Engineer: The target is the Wadjet protein JetD C-terminal domain-containing protein from Corynebacterium: MSCTPTERHITYWGDLDAAGFAILNAVRAHFPHTTSLLMDTATVTEFQHLAVPDPGDGSAALTHLSTEEQRAYRLLFTACRLRIEQERIPFAHVNAVIHATLAAA

The starting nanobody, numbered sequentially along its chain, is: EVQLVESGGGLVQTGGSLRLSCTASGSISSIYRMGWYRQVPGTQYELVAGISSRGRTNYEDSVKGRFTISRDNAKNTLYLQMNSLKPEDTGMYYCAGFLGFLLLDSWGQGTQVTVSS

This is the structural model for those sequences.
């Protein structure tokens, strides 16, 4: 198992909700080079029609999110208490983003 | 840390079937969503099938109707039943959890599926 962050990276993809952003925040606190997949404002905007109420607790400060991730979280949870389940995003879209991300590596 | 080991691949003729297994070293009941990915040599990974802890499934369009994903939390095992196999299904197949963790280092060795024409 490699522990060298500059040659390996963590890519995290979770639900767009209070719990998912909290997990991303906690992972990045320990692994600063962590990137996220499909947890940005572009994804929120494109798939907001899939959003449902988020019963989660968003009281904790999330200080390890990127600016873009913070904006996505505010748009969905802070402003509207909504969530988007990652499994509802069409796999054609998911695969296109994965392909673009891995090609850029 | 949970490790995932893929098995069940092999050589099969067009139209044939295989069942892939993914066995975890620990409990998978807390892994909210799991999936199967594949890579054709010289190409990129693609997510082909996913299943949540509640049993909701989703599939990539080219495998829909031919592949069935399932999980057995008591056995810590994820399955992919592949029917009506085609040469374009040839590739290395990997299992992984979706929620909370995508690492290059967390991918196992994979299991090779080869479909002869």
């Amino acid at each position: 198992m490699s522990c060298t962050p500059t040659e390996r990276h963590i890519t995290y993809w979770g639900d767009l909700d209070a719990a998912g952003f909290a997990i991303l925040n906690a992972v990045r606190a320990h692994f600063p080079h962590t990137t996220s997949l499909l947890m940005d404002t572009a994804t929120v905007t494109e798939f907001q029609h899939l959003a449902v109420p988020d019963p989660g607790d968003g009281s904790a400060a999330l200080t390890h999110l990127s600016t873009e991730e913070q904006r996505a979280y505010r748009l969905l949870f802070t402003a509207c208490r909504l969530r988007i389940e990652q499994e509802r995003i069409p796999f054609a879209h998911v695969n296109a983003v994965i392909h673009a991300t891995l090609a850029a590596a | 840390e949970v490790q995932l080991v893929e098995s069940g691949g092999g050589l099969v003729q067009t139209g044939g079937s295989l069942r892939l297994s993914c066995t975890a070293s620990g409990s998978i009941s807390s892994i909210y969503r799991m999936g199967w990915y594949r890579q054709v040599p010289g190409t990129q990974y693609e997510l082909v099938a996913g299943i949540s802890s509640r049993g909701r499934t989703n599939y990539e369009d080219s495998v829909k109707g031919r592949f069935t994903i399932s999980r057995d939390n008591a056995k810590n095992t994820l399955y992919l039943q592949m029917n009506s196999l085609k040469p374009e299904d040839t590739g290395m197949y990997y299992c992984a959890g979706f929620l909370g963790f995508l690492l290059l280092d967390s991918w196992g060795q994979g299991t090779q599926v080869t479909v002869s024409s």

Analyst: Every structure and binding effect here is a computational prediction, not a measurement.

Engineer: The first trial combines the binder swaps Arg33Leu in CDR1, Asn58His in CDR2 and Phe98Leu in CDR3. How does it fare?

Analyst: It scores below the starting design, which stays. Originally, Arg33 forms salt bridges with target Asp15 and Glu87, Asn58 hydrogen-bonds to that glutamate's backbone, and Phe98 rests against target Trp13. Leucine cannot make salt bridges, but the variant has no reliable modelled placement, so the cause is uncertain.

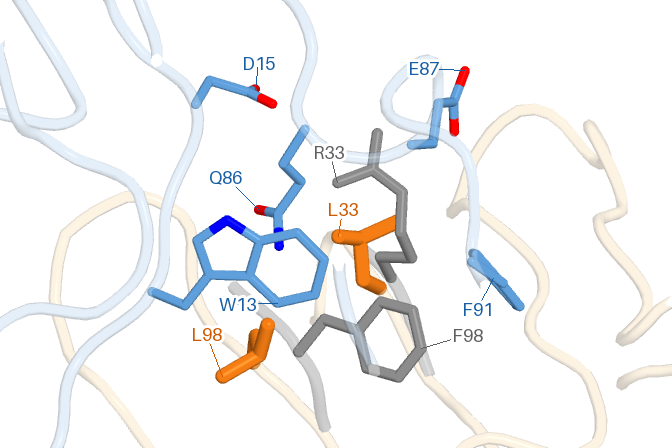
Arg33Leu and Phe98Leu overlaid on the earlier pose near target Trp13, Asp15 and Glu87, with old side chains gray, new ones orange and target residues blue. Here and below, any dashes link polar atoms that lie close in one sampled model; only those that persist from model to model count as bonds in the text.

Engineer: What about Phe101Pro and Leu102Ile in CDR3?

Analyst: Predicted affinity is about the same, so neither is kept. Phe101 grazes target Thr11, whereas proline meets target Tyr12. Binder residue 102 shifts its packing from target Thr11 to Trp13 but retains its backbone hydrogen bond with Thr11, which needs no particular side chain.

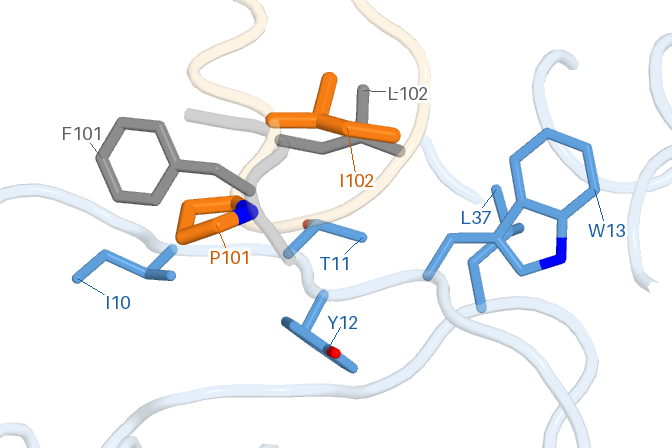
Phe101Pro and Leu102Ile beside target Thr11, Tyr12 and Trp13.

Engineer: And Phe98Asp alone, in CDR3?

Analyst: It outperforms the start in silico and becomes the best design so far. The ring's contact with target Trp13 disappears and aspartate finds no stable partner, while binder Leu102 gains packing against target Ile98. The loop may settle better without the ring, though the contacts don't clearly explain the gain.

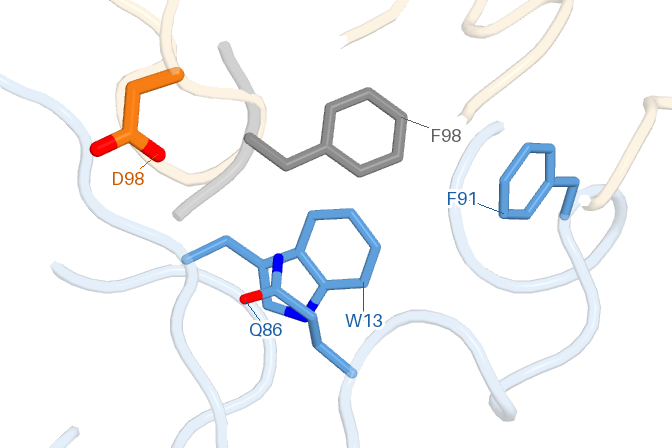
Phe98Asp near target Trp13, Gln86 and Phe91.

Engineer: What does Arg33Met do in CDR1?

Analyst: It scores level with the best design so far, and arginine stays. Methionine gives up the salt bridges to target Asp15 and Glu87 but lies against Gln86, Glu87 and Phe91, and it removes a positive charge near target Arg83. Binder Tyr32 also gains a hydrogen bond to target Glu87, so losses and gains may cancel.

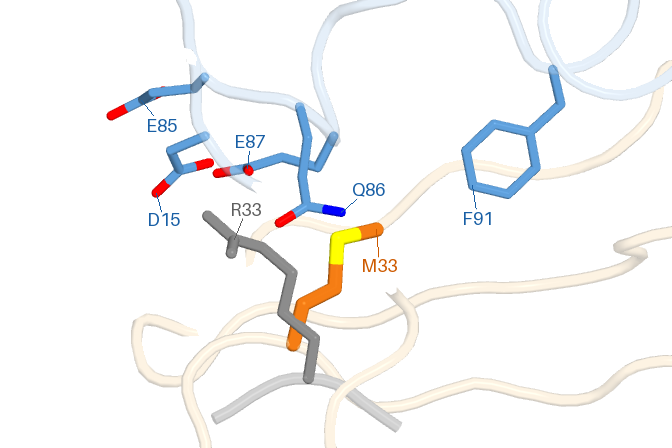
Arg33Met among target Asp15, Gln86, Glu87 and Phe91.

Engineer: How about Arg54Asn in CDR2, with Leu103Ala and Asp105Leu in CDR3?

Analyst: Predicted affinity is far lower, and all three are dropped. Beforehand, Arg54 pairs with target Glu85, Asp105 pairs with target Arg8, and Leu103 touches target Ile10. Removing complementary charges and hydrophobic bulk together may be too costly, but the variant cannot be placed with confidence.

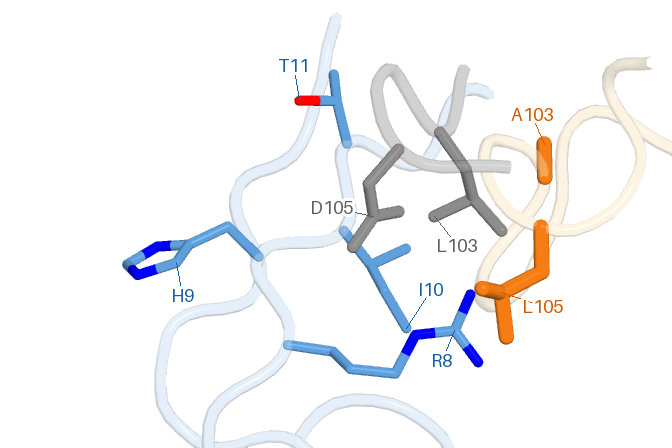
Leu103Ala and Asp105Leu overlaid on the earlier pose near target Arg8 and Ile10.

Engineer: Next come Ser52Asn and Tyr59His in CDR2, with Leu99Ile in CDR3.

Analyst: This trial scores far above the best design so far, and all three carry forward. Ser52 only brushes target Glu87, whereas the longer asparagine hydrogen-bonds to both Glu85 and Glu87. Binder residue 99 moves from target Trp13 to Tyr12, and binder Arg33 gains a hydrogen bond to the Trp13 backbone. Either residue at 59 scarcely reaches target Phe91. The new hydrogen bonds plausibly help, but no swap is tested alone.

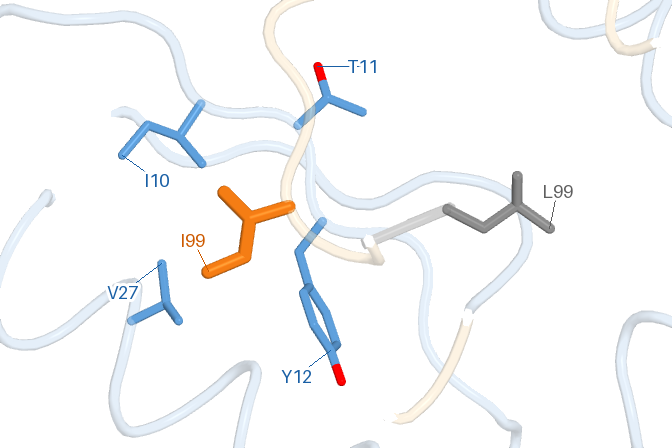
Leu99Ile near target Ile10, Tyr12 and Val27, with the old binder overlaid on the new pose.

Engineer: What happens with Gly50Tyr in CDR2?

Analyst: It underperforms in silico, so glycine stays. Glycine hardly meets the target, while tyrosine presses against target Trp13, Glu87, Phe91 and Val94 and hydrogen-bonds to the Gln86 backbone. However, binder Asn52 loses its bond to target Glu85, and binder Arg54 leaves target Arg83. The ring may win its contacts by displacing the rest of its loop.

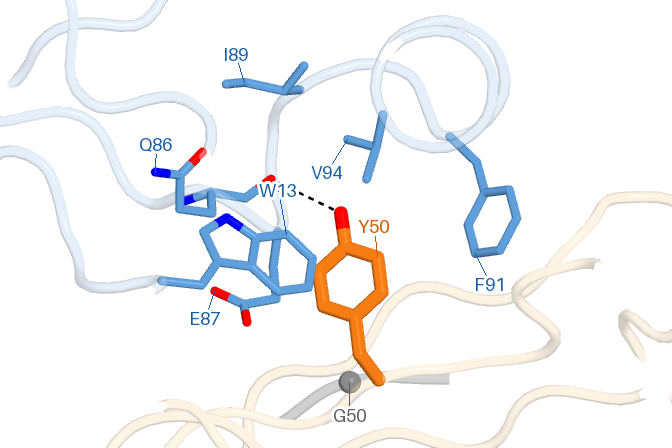
Gly50Tyr among target Trp13, Gln86, Glu87, Phe91 and Val94.

Engineer: And Leu102Ser with Leu103Trp in CDR3?

Analyst: The pair scores below the best design so far and is discarded. Binder Leu102 rests on target Thr11, while serine only skims target His9. Tryptophan reaches target Ile98, where Leu103 has no consistent partner by now. That addition may not repay the loss of a hydrophobic side chain next door.

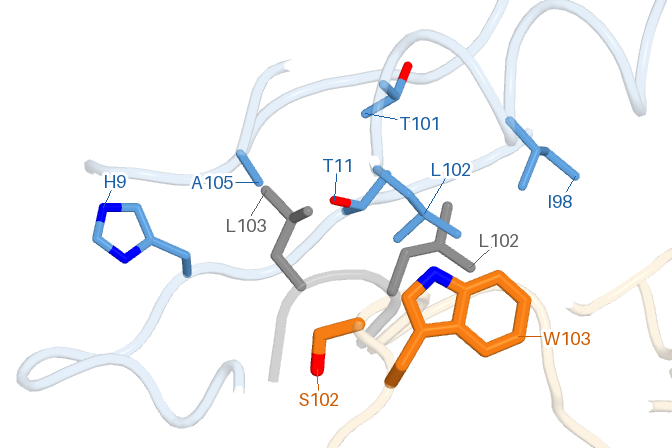
Leu102Ser and Leu103Trp near target His9, Thr11 and Ile98.

Engineer: In the same loop, what about Leu102Met, Leu104Ile and Ser106Thr?

Analyst: Predicted affinity is essentially unchanged, and none is adopted. Methionine keeps the contact with target Thr11 and adds target Ile98, Thr101 and Leu102. Binder residue 104 still lacks a stable partner, and 106 still just grazes target Arg8. The contacts don't explain why the extra packing brings no benefit.

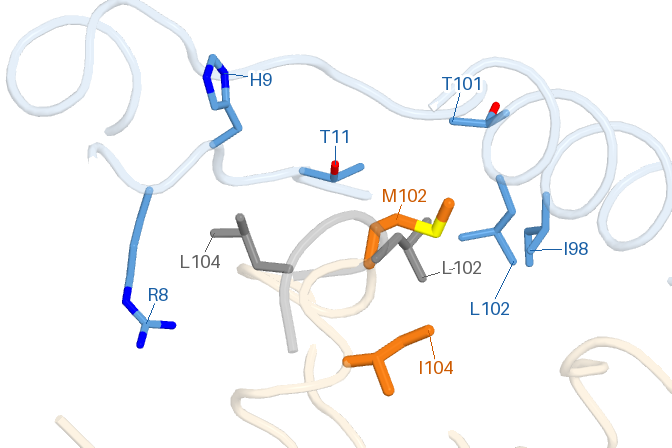
Leu102Met and Leu104Ile near target Thr11, Ile98, Thr101 and Leu102.

Engineer: How do Tyr32Arg in CDR1 and Asn58Gly in CDR2 fare?

Analyst: Predicted affinity is higher, and both join the best design so far. Tyrosine lies against target Ala19 and Ile23, whereas arginine forms salt bridges with target Asp15 and Asp17. Glycine gives up asparagine's hydrogen bonds to the target backbone at Glu87 and Ile89. A positive charge suits the two aspartates, but glycine's flexibility could also matter, so the credit cannot be divided.

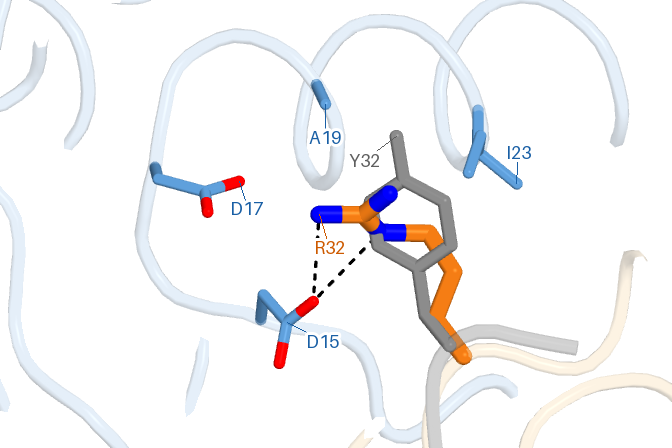
Tyr32Arg beside target Asp15, Asp17, Ala19 and Ile23.

Engineer: What about Arg33Asn in CDR1, with Ile99Phe and Gly100Met in CDR3?

Analyst: The combination underperforms in silico and is set aside. Asparagine hydrogen-bonds to target Asp15 but loses arginine's salt bridges and its bond to the target Trp13 backbone. Phenylalanine extends packing from target Tyr12 to Ile10 and Val27, and methionine preserves the backbone bond with target Thr11. The lost charge pairing may outweigh the added hydrophobic contact.

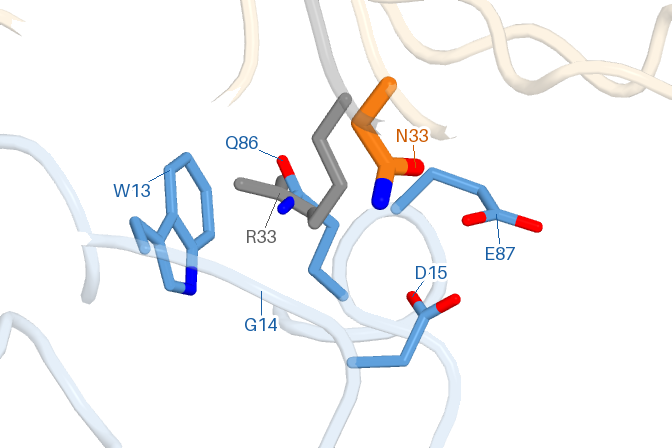
Arg33Asn near target Trp13, Asp15, Gln86 and Glu87.

Engineer: And Arg32Asn in CDR1 with Arg56Pro in CDR2?

Analyst: They roughly tie with the best design so far, which keeps both arginines. Asparagine loses the salt bridges to target Asp15 and Asp17. Proline loses one to target Glu85 but removes a positive charge near target Arg88. That relief, plus a new bond from binder Asn52 to target Asp15, may compensate. Arg32's salt bridges therefore look dispensable in this setting.

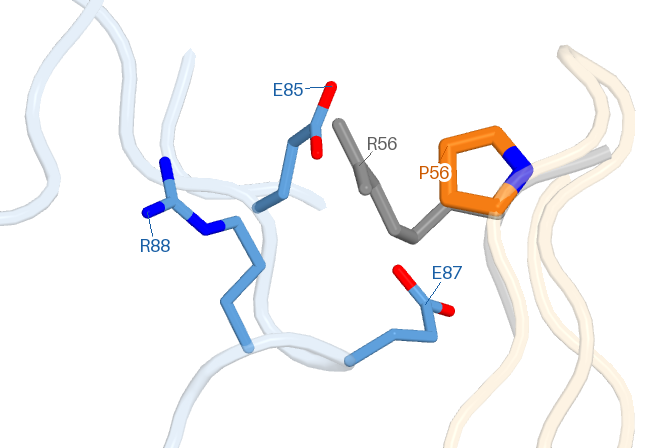
Arg56Pro beside target Glu85, Glu87 and Arg88.

Engineer: What does Ile31Asn do in CDR1?

Analyst: Predicted affinity holds steady, and isoleucine stays. Neither side chain makes a lasting target contact, which probably explains why going from hydrophobic to polar matters so little.

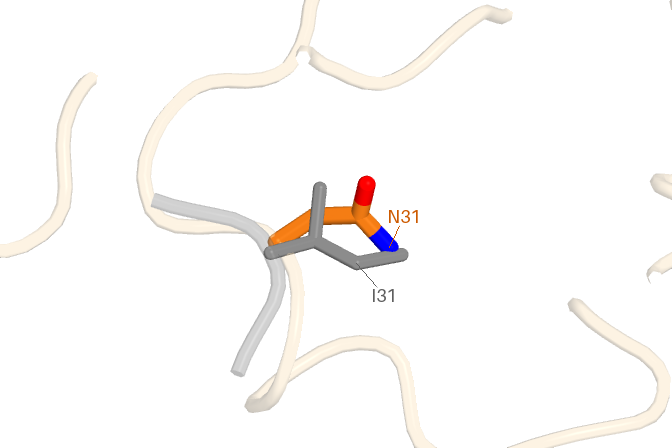
Ile31Asn, with no target residue close enough to be drawn.

Engineer: Next is Arg32Tyr in CDR1, with Asn52Arg and Arg56Lys in CDR2.

Analyst: This trial scores far below the best design so far and is dropped. Tyrosine loses the salt bridges to target Asp15 and Asp17, while lysine keeps the one to Glu85. Arg52 replaces asparagine's hydrogen bonds with salt bridges to target Asp15 and Glu87, but approaches the like-charged target Arg83. Binder Arg33 also loses its bond to the target Trp13 backbone, suggesting that the two binder arginines compete for one acidic patch.

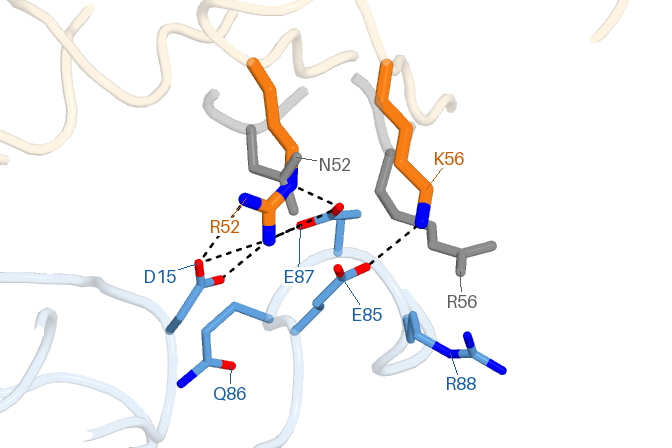
Asn52Arg and Arg56Lys near target Asp15, Glu85, Glu87 and Arg88.

Engineer: How about Arg56Ser alone, in CDR2?

Analyst: It performs about equally in silico and is not kept. Serine trades the salt bridge with target Glu85 for a hydrogen bond, and binder Asn52 loses its own bond to that glutamate. Arginine's attraction there may be offset by repulsion from target Arg88, which would also fit the earlier tie involving proline.

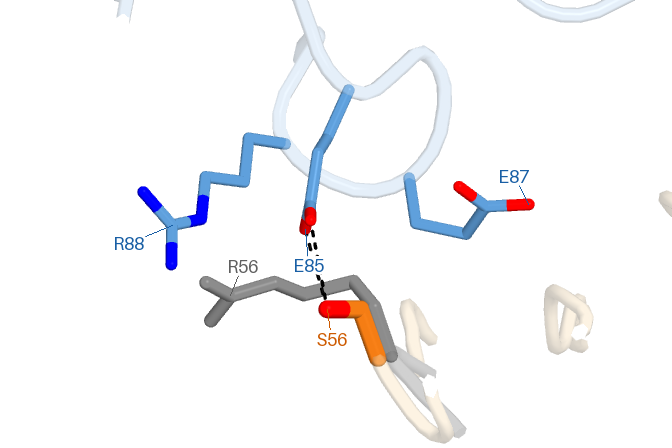
Arg56Ser beside target Glu85, Glu87 and Arg88.

Engineer: What about Arg33Tyr in CDR1 with Leu104Met in CDR3?

Analyst: Predicted affinity is much lower, so neither carries forward. Tyrosine touches target Trp13, Gln86 and Glu87 but forms no salt bridges, and binder Asn52 loses its bond to target Glu85. Residue 104 has no stable contact either way. That points toward position 33, where a rigid ring may fit less readily than flexible methionine.

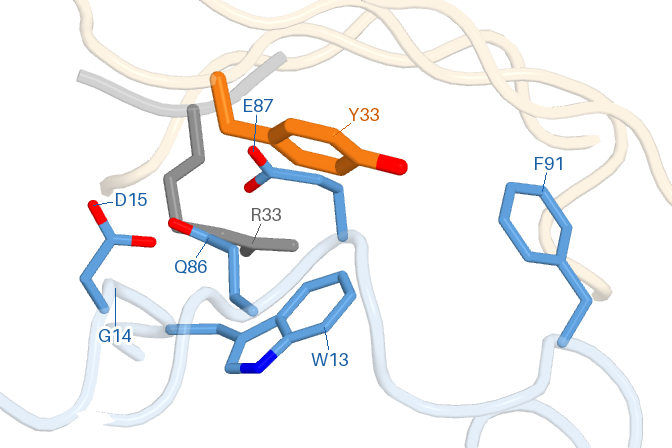
Arg33Tyr among target Trp13, Asp15, Gln86 and Glu87.

Engineer: And Arg33Lys in CDR1, with Asp98Ile and Leu102Phe in CDR3?

Analyst: They underperform by a wide margin in silico and are discarded. Lysine keeps the salt bridges but loses the bond to the target Trp13 backbone. Isoleucine leans on that tryptophan, whereas Asp98 by now bonds to its backbone and touches target Tyr12. Binder residue 102 only brushes target Thr11 either way. Binder Ile99 also leaves target Tyr12, and binder Gly100 loses its backbone bond to target Thr11. Disrupted backbone pairing may therefore be the cost, though no single swap can be blamed.

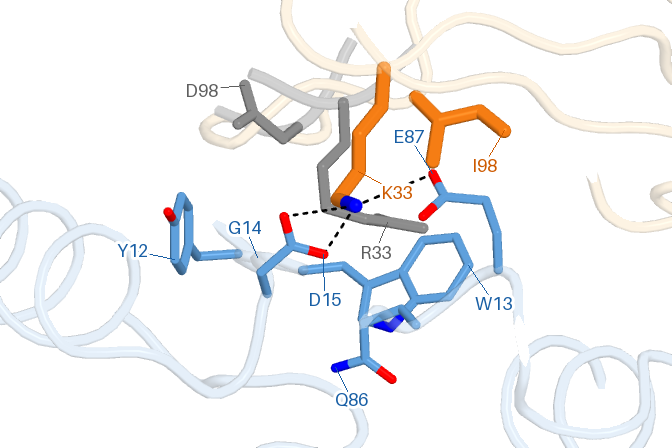
Arg33Lys and Asp98Ile near target Tyr12, Trp13, Asp15 and Glu87.

Engineer: Which design is best overall?

Analyst: The one carrying Tyr32Arg, Ser52Asn, Asn58Gly, Tyr59His, Phe98Asp and Leu99Ile. Its predicted affinity is far higher than the start's, and its interface is modelled with confidence. Its sequence is: EVQLVESGGGLVQTGGSLRLSCTASGSISSIRRMGWYRQVPGTQYELVAGINSRGRTGHEDSVKGRFTISRDNAKNTLYLQMNSLKPEDTGMYYCAGDIGFLLLDSWGQGTQVTVSS

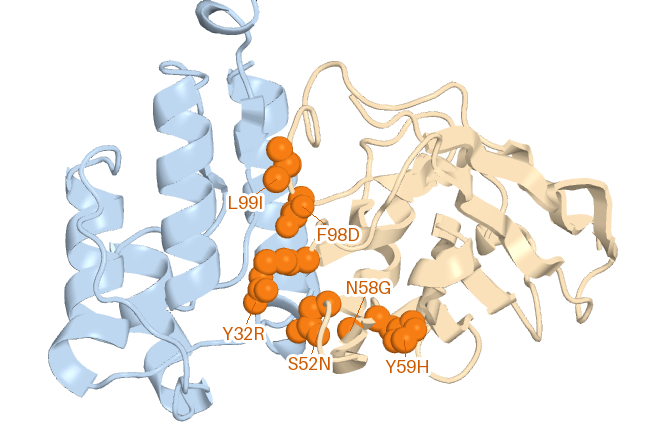
The final complex, with the target pale blue, the binder pale orange and side chains that differ from the start as orange spheres.

Engineer: So what does this target want from a binder?

Analyst: The predictions favor arginine at binder position 33, pairing with target Asp15 and Glu87 while reaching the Trp13 backbone, although methionine ties in an earlier design. They favor a neutral hydrogen-bond donor, asparagine, at 52, facing target Glu85 and Glu87. In CDR3, Asp98 and Gly100 pair with the target backbone at Trp13 and Thr11, while Ile99 supplies hydrophobic contact with target Tyr12. Framework residues Gln44, Tyr45 and Leu47, never varied, meet the target's helical stretch from Phe91 to Leu102.

Arginine at binder position 32 complements the target's aspartates but appears replaceable, and 31 and 56 tolerate change. The predictions disfavor tyrosine at 50 and phenylalanine at 98. Combined swaps also caution against tyrosine or shorter side chains at 33, arginine at 52, isoleucine at 98, and stripping the charges from 54 and 105. Added contacts look unhelpful when they disturb the hydrogen bonds already in place.